Mutating a minibinder against a bacterial GAF-domain protein

The target is a bacterial GAF-domain containing protein, or possibly one domain of it: MHTFHIHATDKAGIYQEILPQIQSLIEDETNLIANLANITAVLKEAFGWFWVGFYLVDTDKKQLVLGPFQGPLACTRIPYGRGVCGQSWAQEIPIVVEDVNTHPDHIACSSLSQSEIVVPVFNLRHQVIAVLDVDADKTAQFDDIDAEYLGKLAQIITTQHG

The starting binder, and first baseline, is an 80-residue minibinder: MEIESEEFVDEDGEPAVRITLDSEEDRRKARDAVDGYAHKFEMREDGSLVIPESNPANRSEEAFNRFVALAKRLIARALQ

The two are predicted to dock like this:
């Protein structure tokens, strides 16, 4: 049984502690879905976010499909380019939304979500295979620290499963 | 802290941005700050970090501009 050790109280410090532990956790598991599921559990435990999960790219239907997550029920399908998740997929960059009520084309899968960050996950051919989506029930909960470290987390996934 | 950058036209005739870092320590901190997005930029032999729009990973002008802005913010914080 893996036990995560978190001693830091600041966001950057928490990321710095958990990312190596996540890398160790997933390195011996070859199934992507199993590893993504554990990652959402670690992130939920570490940060207590309202919602954290992955959407997986379905290339044939050009849509994101709900993958492993922690939190309340969510949309099951999101079209390419739509919502923050579809925009992050299409633009292949992280998107930080300070207030979802002011973001163009936001898709409200939960009325309680008020801020959000979405980070793309790539394969080794630099194609988006998933997005990591995190929602908070308060505004302004995500910033450049999250974009930096969740980008590093996405790279850890890429290295293991790309 | 604001990071200085230079816009230029690359060898493919496309827009690009260069961030010049004066010391090996600053170059190391900058690379670490953006290493989650390494496929979007190049580290040149002169120590500069280059973000080319011609790189397929920066597919549109909007995506290119957003990544340039993000990279500058992440690097600025790392050099504080």

All structures and binding outcomes described here are computed predictions, not measurements.

1. On a first look, H39N is predicted to hurt binding. The binder's His39 sits in a loop and rests against the target's Phe122 and His126. Asparagine keeps the contact with His126 but loses Phe122, which suggests that a flat ring suits this aromatic patch better than a small amide. His39 stays.

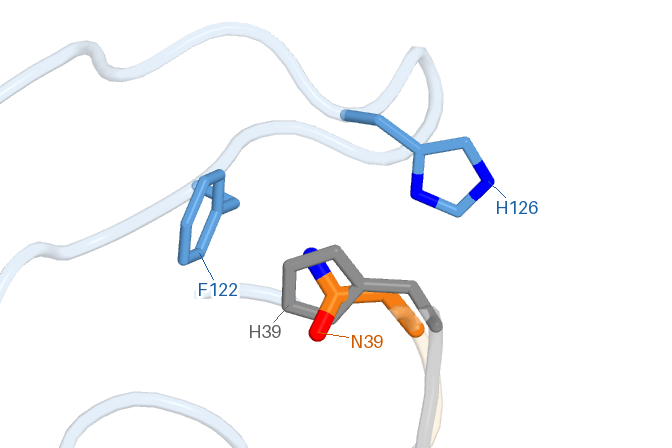
H39N beside target Phe122 and His126, with the old side chain in gray, the new one in orange and target residues in blue. Dashes in these pictures mark polar contacts in a single prediction; a bond that most other predictions lack is treated as absent in the text.

2. After E53L, the predicted affinity for the target is about the same. Neither glutamate nor leucine makes a lasting contact with the target from this binder loop position, so trading a charge for a hydrophobic group probably has little to act on. The mutation is not kept.

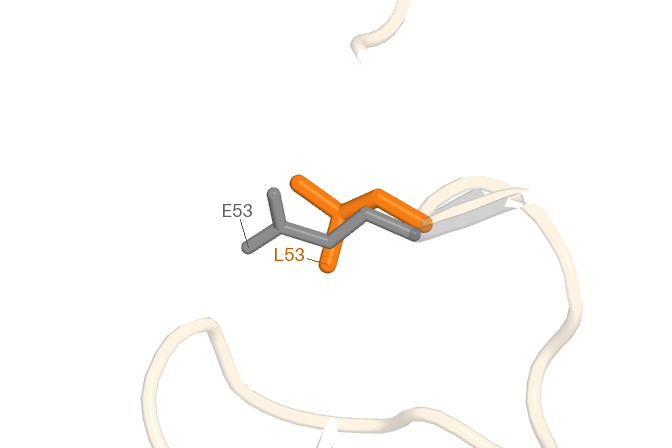
E53L, with no target residue near enough to be drawn.

3. The L74Q mutant's modelled engagement with the target fades sharply. Leu74, in the binder's second helix, lies against target Asp144 and Glu148, and glutamine holds only Glu148. Binder Tyr37 also loses its hydrogen bond to the backbone of target Ala147 and its contact with Gly151, and new contacts elsewhere do not compensate. Acidic side chains have nonpolar stems, which leucine probably covers better than a polar amide can. Leu74 stays.

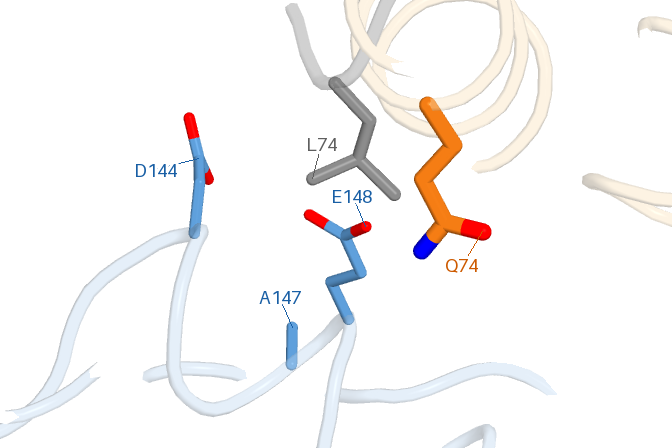
L74Q with target Asp144, Ala147 and Glu148.

4. It would seem that L74N leaves predicted affinity far lower. The mutant cannot be placed reliably on the target, so there are no new contacts to compare with leucine's. Asparagine is polar like glutamine, and shorter, which fits the idea that this position needs nonpolar bulk. The baseline is unchanged.

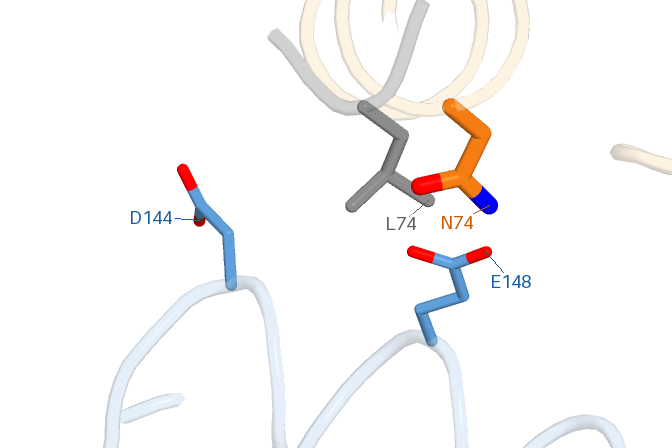
L74N with target Asp144 and Glu148.

5. The computed affinity of the R77I mutant, set against the baseline, comes out far behind. Arg77, in the binder's second helix, touches target Ile145 and forms a salt bridge with Glu148. Isoleucine gives up both and leans on target Asp144, while the hydrogen bonds from binder Asp32 to target Lys152 and from binder Tyr37 to target Ala147 disappear. The lost charge pair and an altered fit probably both contribute. Arg77 is retained.

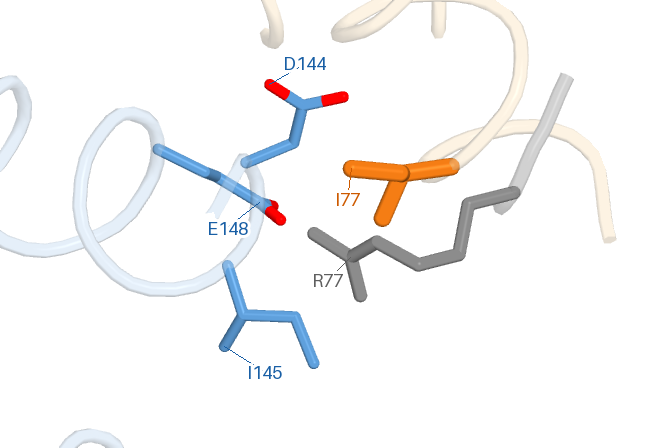
R77I with target Asp144, Ile145 and Glu148.

6. F67M is a probable wash for predicted binding. Phe67, in the binder's second helix, only grazes target Ile93. Methionine settles against it more fully, and binder Tyr37 gains packing against target Ala147, yet the outcome hardly moves. Added contacts do not guarantee a better design, and the mutation is left out.

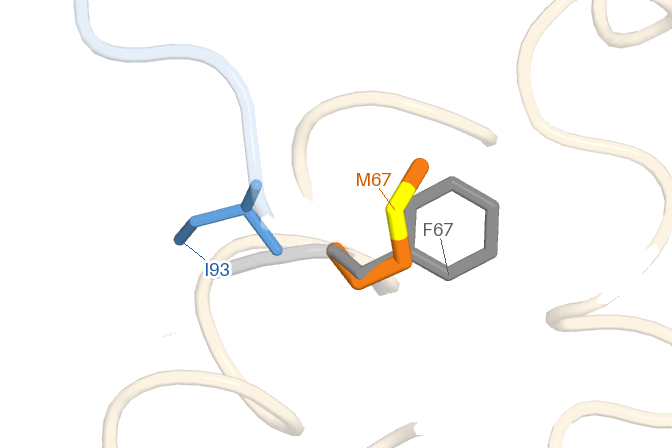
F67M with target Ile93.

7. At a glance, L74M seems binding-neutral in the prediction. Methionine keeps the contact with target Glu148 and loses Asp144, which binder Leu70 now covers. Glutamine at position 74 also touches only Glu148 but fares far worse, so hydrophobic character is the likelier requirement than leucine's exact shape. With nothing gained, the baseline keeps leucine.

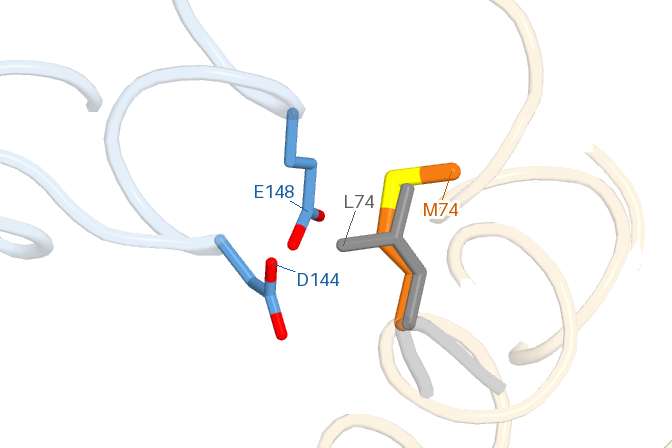
L74M with target Asp144 and Glu148.

8. After R77S, the expected affinity is lower. Serine is short and uncharged, and it replaces neither arginine's salt bridge to target Glu148 nor its packing against Ile145. Both substitutions at binder position 77 thus point to the value of a long, positive side chain. Serine costs less than isoleucine, perhaps because the rest of the interface is undisturbed. Arg77 stays.

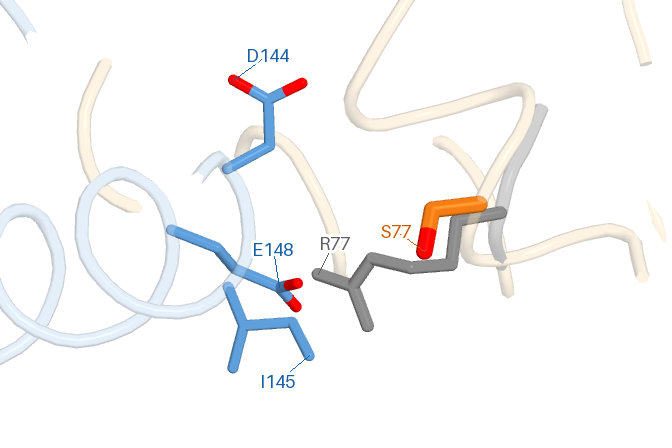
R77S with target Asp144, Ile145 and Glu148.

9. The N58G mutant's engagement with the target is predicted to intensify. Neither residue at this binder loop position holds a contact with the target, so the effect appears indirect. Binder Tyr37, Pro56 and Phe67 gain packing against target Ala147, Glu92 and Ile93, respectively, while binder Arg66 lets go of Ile93. Glycine allows backbone angles that are awkward for other residues and may let the loop settle more comfortably. N58G becomes the baseline.

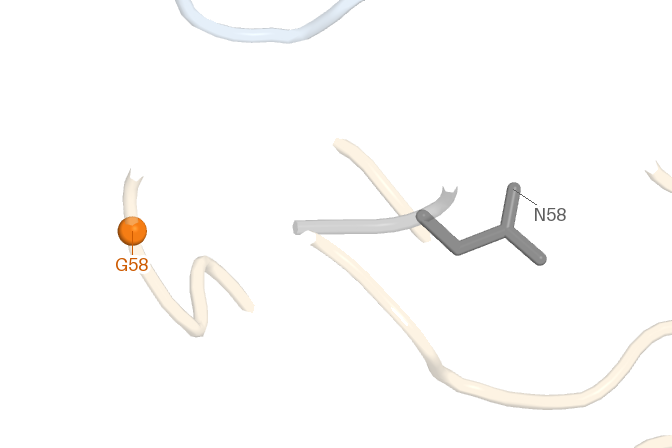
N58G, with the old binder overlaid on the new pose and no target residue close enough to draw.

10. It appears that H39N, now made alongside N58G, leaves computed affinity lower. This time asparagine reaches both target Phe122 and His126, as histidine does, and binder Lys40 gains a salt bridge to target Glu92. The contacts alone do not explain the decline, though a ring may simply pack better against other rings. His39 is kept again.

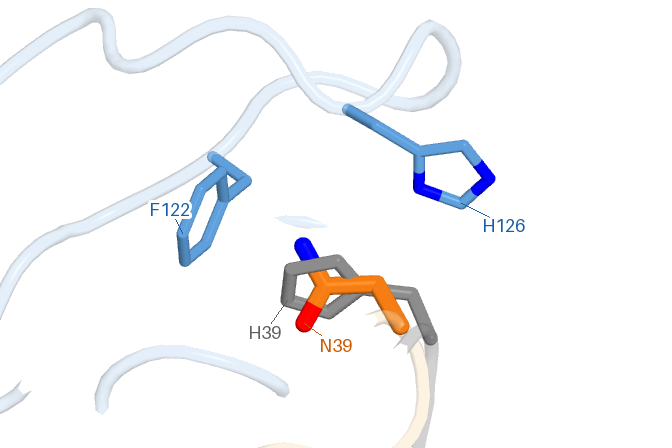
H39N with target Phe122 and His126.

11. Set against the baseline, the Y37V mutant's predicted affinity falls far behind. From its binder loop, Tyr37 spans target Pro94, Ala147 and Gly151 and hydrogen-bonds to the Ala147 backbone. Valine reaches only Pro94. Binder Lys40 also loses its hydrogen bond to target Glu92, and binder Leu70 its contact with Ala147, suggesting that the tyrosine helps seat other parts of the interface. The mutation is dropped.

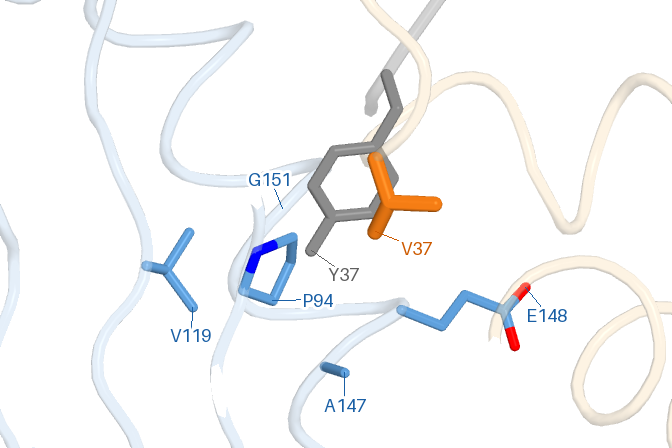
Y37V with target Pro94, Val119, Ala147, Glu148 and Gly151.

12. L70N is a probable impairment of modelled binding, and a large one. In the baseline, Leu70 projects from the binder's second helix onto target Pro94, Asp144 and Ala147. No dependable arrangement of the complex emerges for the mutant. A plausible reason is that an amide must shed water to enter this largely nonpolar spot and gets little in return. Leu70 stays.

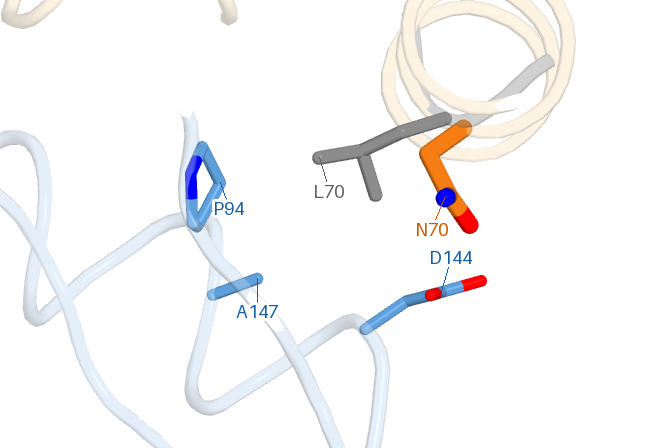
L70N laid onto the earlier design's pose, with target Pro94, Asp144 and Ala147.

13. A quick look at Y37Q shows predicted binding badly hurt. How this mutant sits on the target is uncertain, so its contacts cannot be read. Glutamine can form hydrogen bonds but lacks the broad ring that lies across target Pro94, Ala147 and Gly151. Taken with valine, it suggests that neither polarity nor a small hydrophobic group is enough here. The baseline keeps Tyr37.

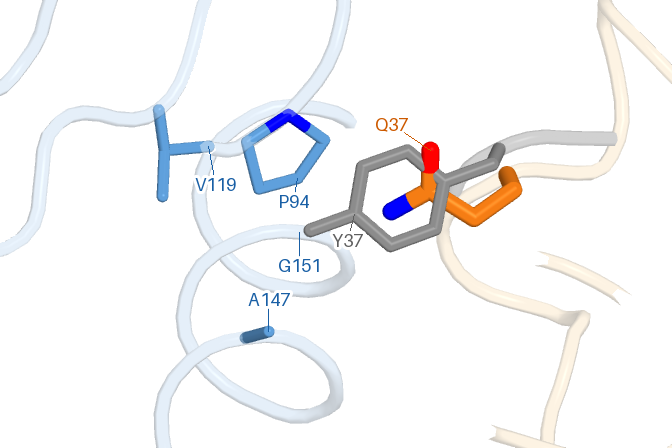
Y37Q with target Pro94, Val119, Ala147 and Gly151.

14. After K40V, the computed affinity is much lower. The binder's loop residue Lys40 lies along target Glu92 and hydrogen-bonds to its backbone. Valine makes no lasting contact, and binder Pro56 comes away from Glu92 too. Lysine probably matters for both its reach and its terminal amine, neither of which valine offers. Lys40 is retained.

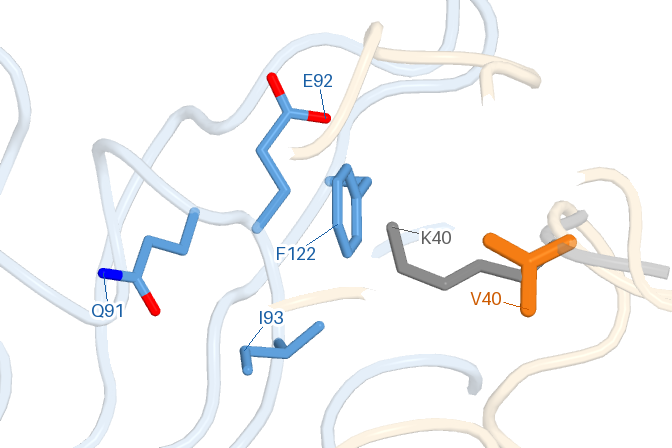
K40V with target Gln91, Glu92, Ile93 and Phe122.

15. The A57Q mutant's predicted engagement remains roughly steady. Ala57, in a binder loop, only brushes target Tyr80, Ala90 and Glu92. Glutamine just skims Glu92, and binder Pro56 loses its contact with that residue. The longer side chain apparently finds no useful partner at this edge of the interface, and it is not carried forward.

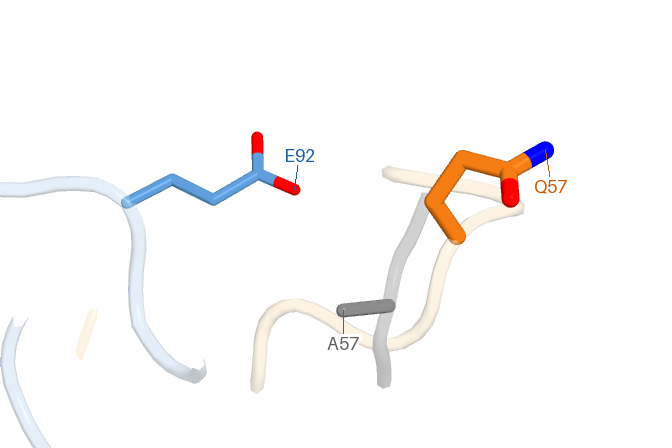
A57Q with target Glu92, the old binder overlaid on the new pose.

16. It would seem that P56F leaves modelled affinity higher. Proline at this binder loop position rests on target Glu92, whereas phenylalanine lies against the hydrophobic Ile93. Binder Lys40 gains a salt bridge to target Glu92, and binder Ala57 and Arg66 now meet target Glu92 and Ile93, respectively. The benefit could come from the ring or from releasing proline's constraint on the backbone. The baseline becomes P56F+N58G.

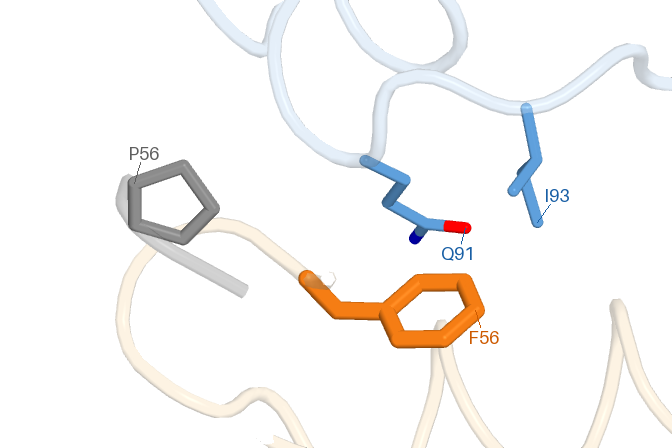
P56F with target Gln91 and Ile93, the old binder overlaid on the new pose.

17. The expected affinity of the A33L mutant comes out far behind the baseline's. Ala33, in the binder's first helix, scarcely reaches target Glu148. Leucine does pack against it, but the salt bridge from binder Asp35 to target Lys152 is lost, as are binder Tyr37's packing against target Ala147 and binder Lys40's hydrogen bond to target Glu92. The extra bulk may wedge the surfaces out of register. Ala33 stays.

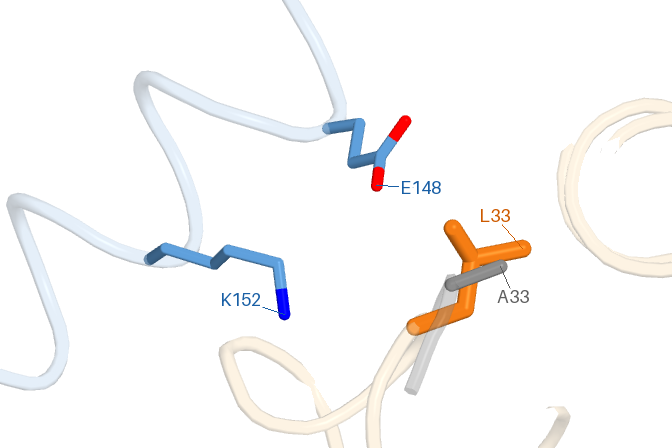
A33L with target Glu148 and Lys152.

18. F56M is predicted to be more or less a wash. Methionine loses phenylalanine's contact with target Ile93 and finds no stable replacement, while binder Ala57 gains a contact with target Gln91. The ring therefore looks dispensable, and the earlier gain at position 56 may owe more to removing proline. The baseline keeps Phe56.

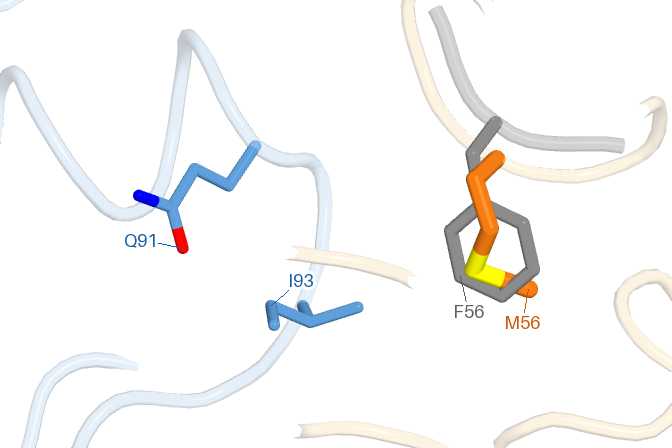
F56M with target Gln91 and Ile93.

The best design overall is P56F+N58G, which has a confidently modelled interface and is predicted to bind far better than the start: MEIESEEFVDEDGEPAVRITLDSEEDRRKARDAVDGYAHKFEMREDGSLVIPESNFAGRSEEAFNRFVALAKRLIARALQ

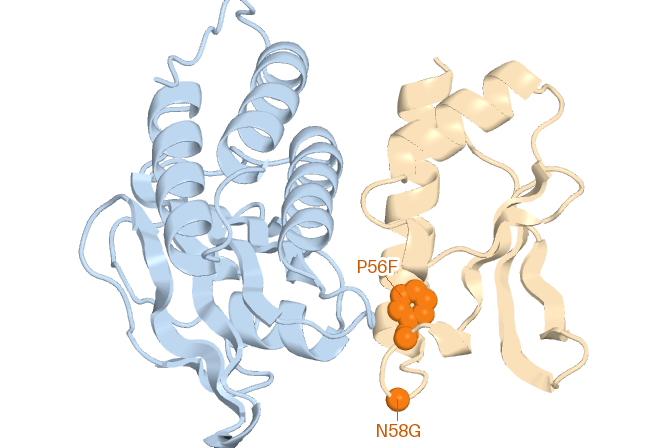
The whole final complex, with the target in pale blue, the binder in pale orange and the changes P56F+N58G marked by orange spheres.

Against this target, the predictions favor a hydrophobic center with polar and charged contacts around it. At the center, binder position 37 does best as tyrosine, whose ring covers target Pro94, Ala147 and Gly151 and which hydrogen-bonds to the Ala147 backbone. Binder position 70 favors leucine, and position 74 accepts leucine or methionine, even though its target neighbors are acidic.

Around that center, the predictions favor long, positive side chains on the binder: Lys40 for target Glu92, and Arg77 for target Glu148. Histidine is preferred to asparagine at binder position 39, beside target Phe122 and His126. The final model also has salt bridges from binder Arg73 to target Asp144 and from binder Asp32 and Asp35 to target Lys152, although no mutant tests them directly.

The predicted gains lie in the binder loop near target Glu92 and Ile93, with glycine at 58 and phenylalanine or methionine in place of proline at 56, possibly because the loop can then adjust. The substitutions tried at binder positions 53, 57 and 67 make little difference. The predictions argue against amides at 37, 39, 70 and 74, valine at 37, shorter uncharged residues at 40 and 77, and added bulk at 33, where a new contact comes with the loss of established ones.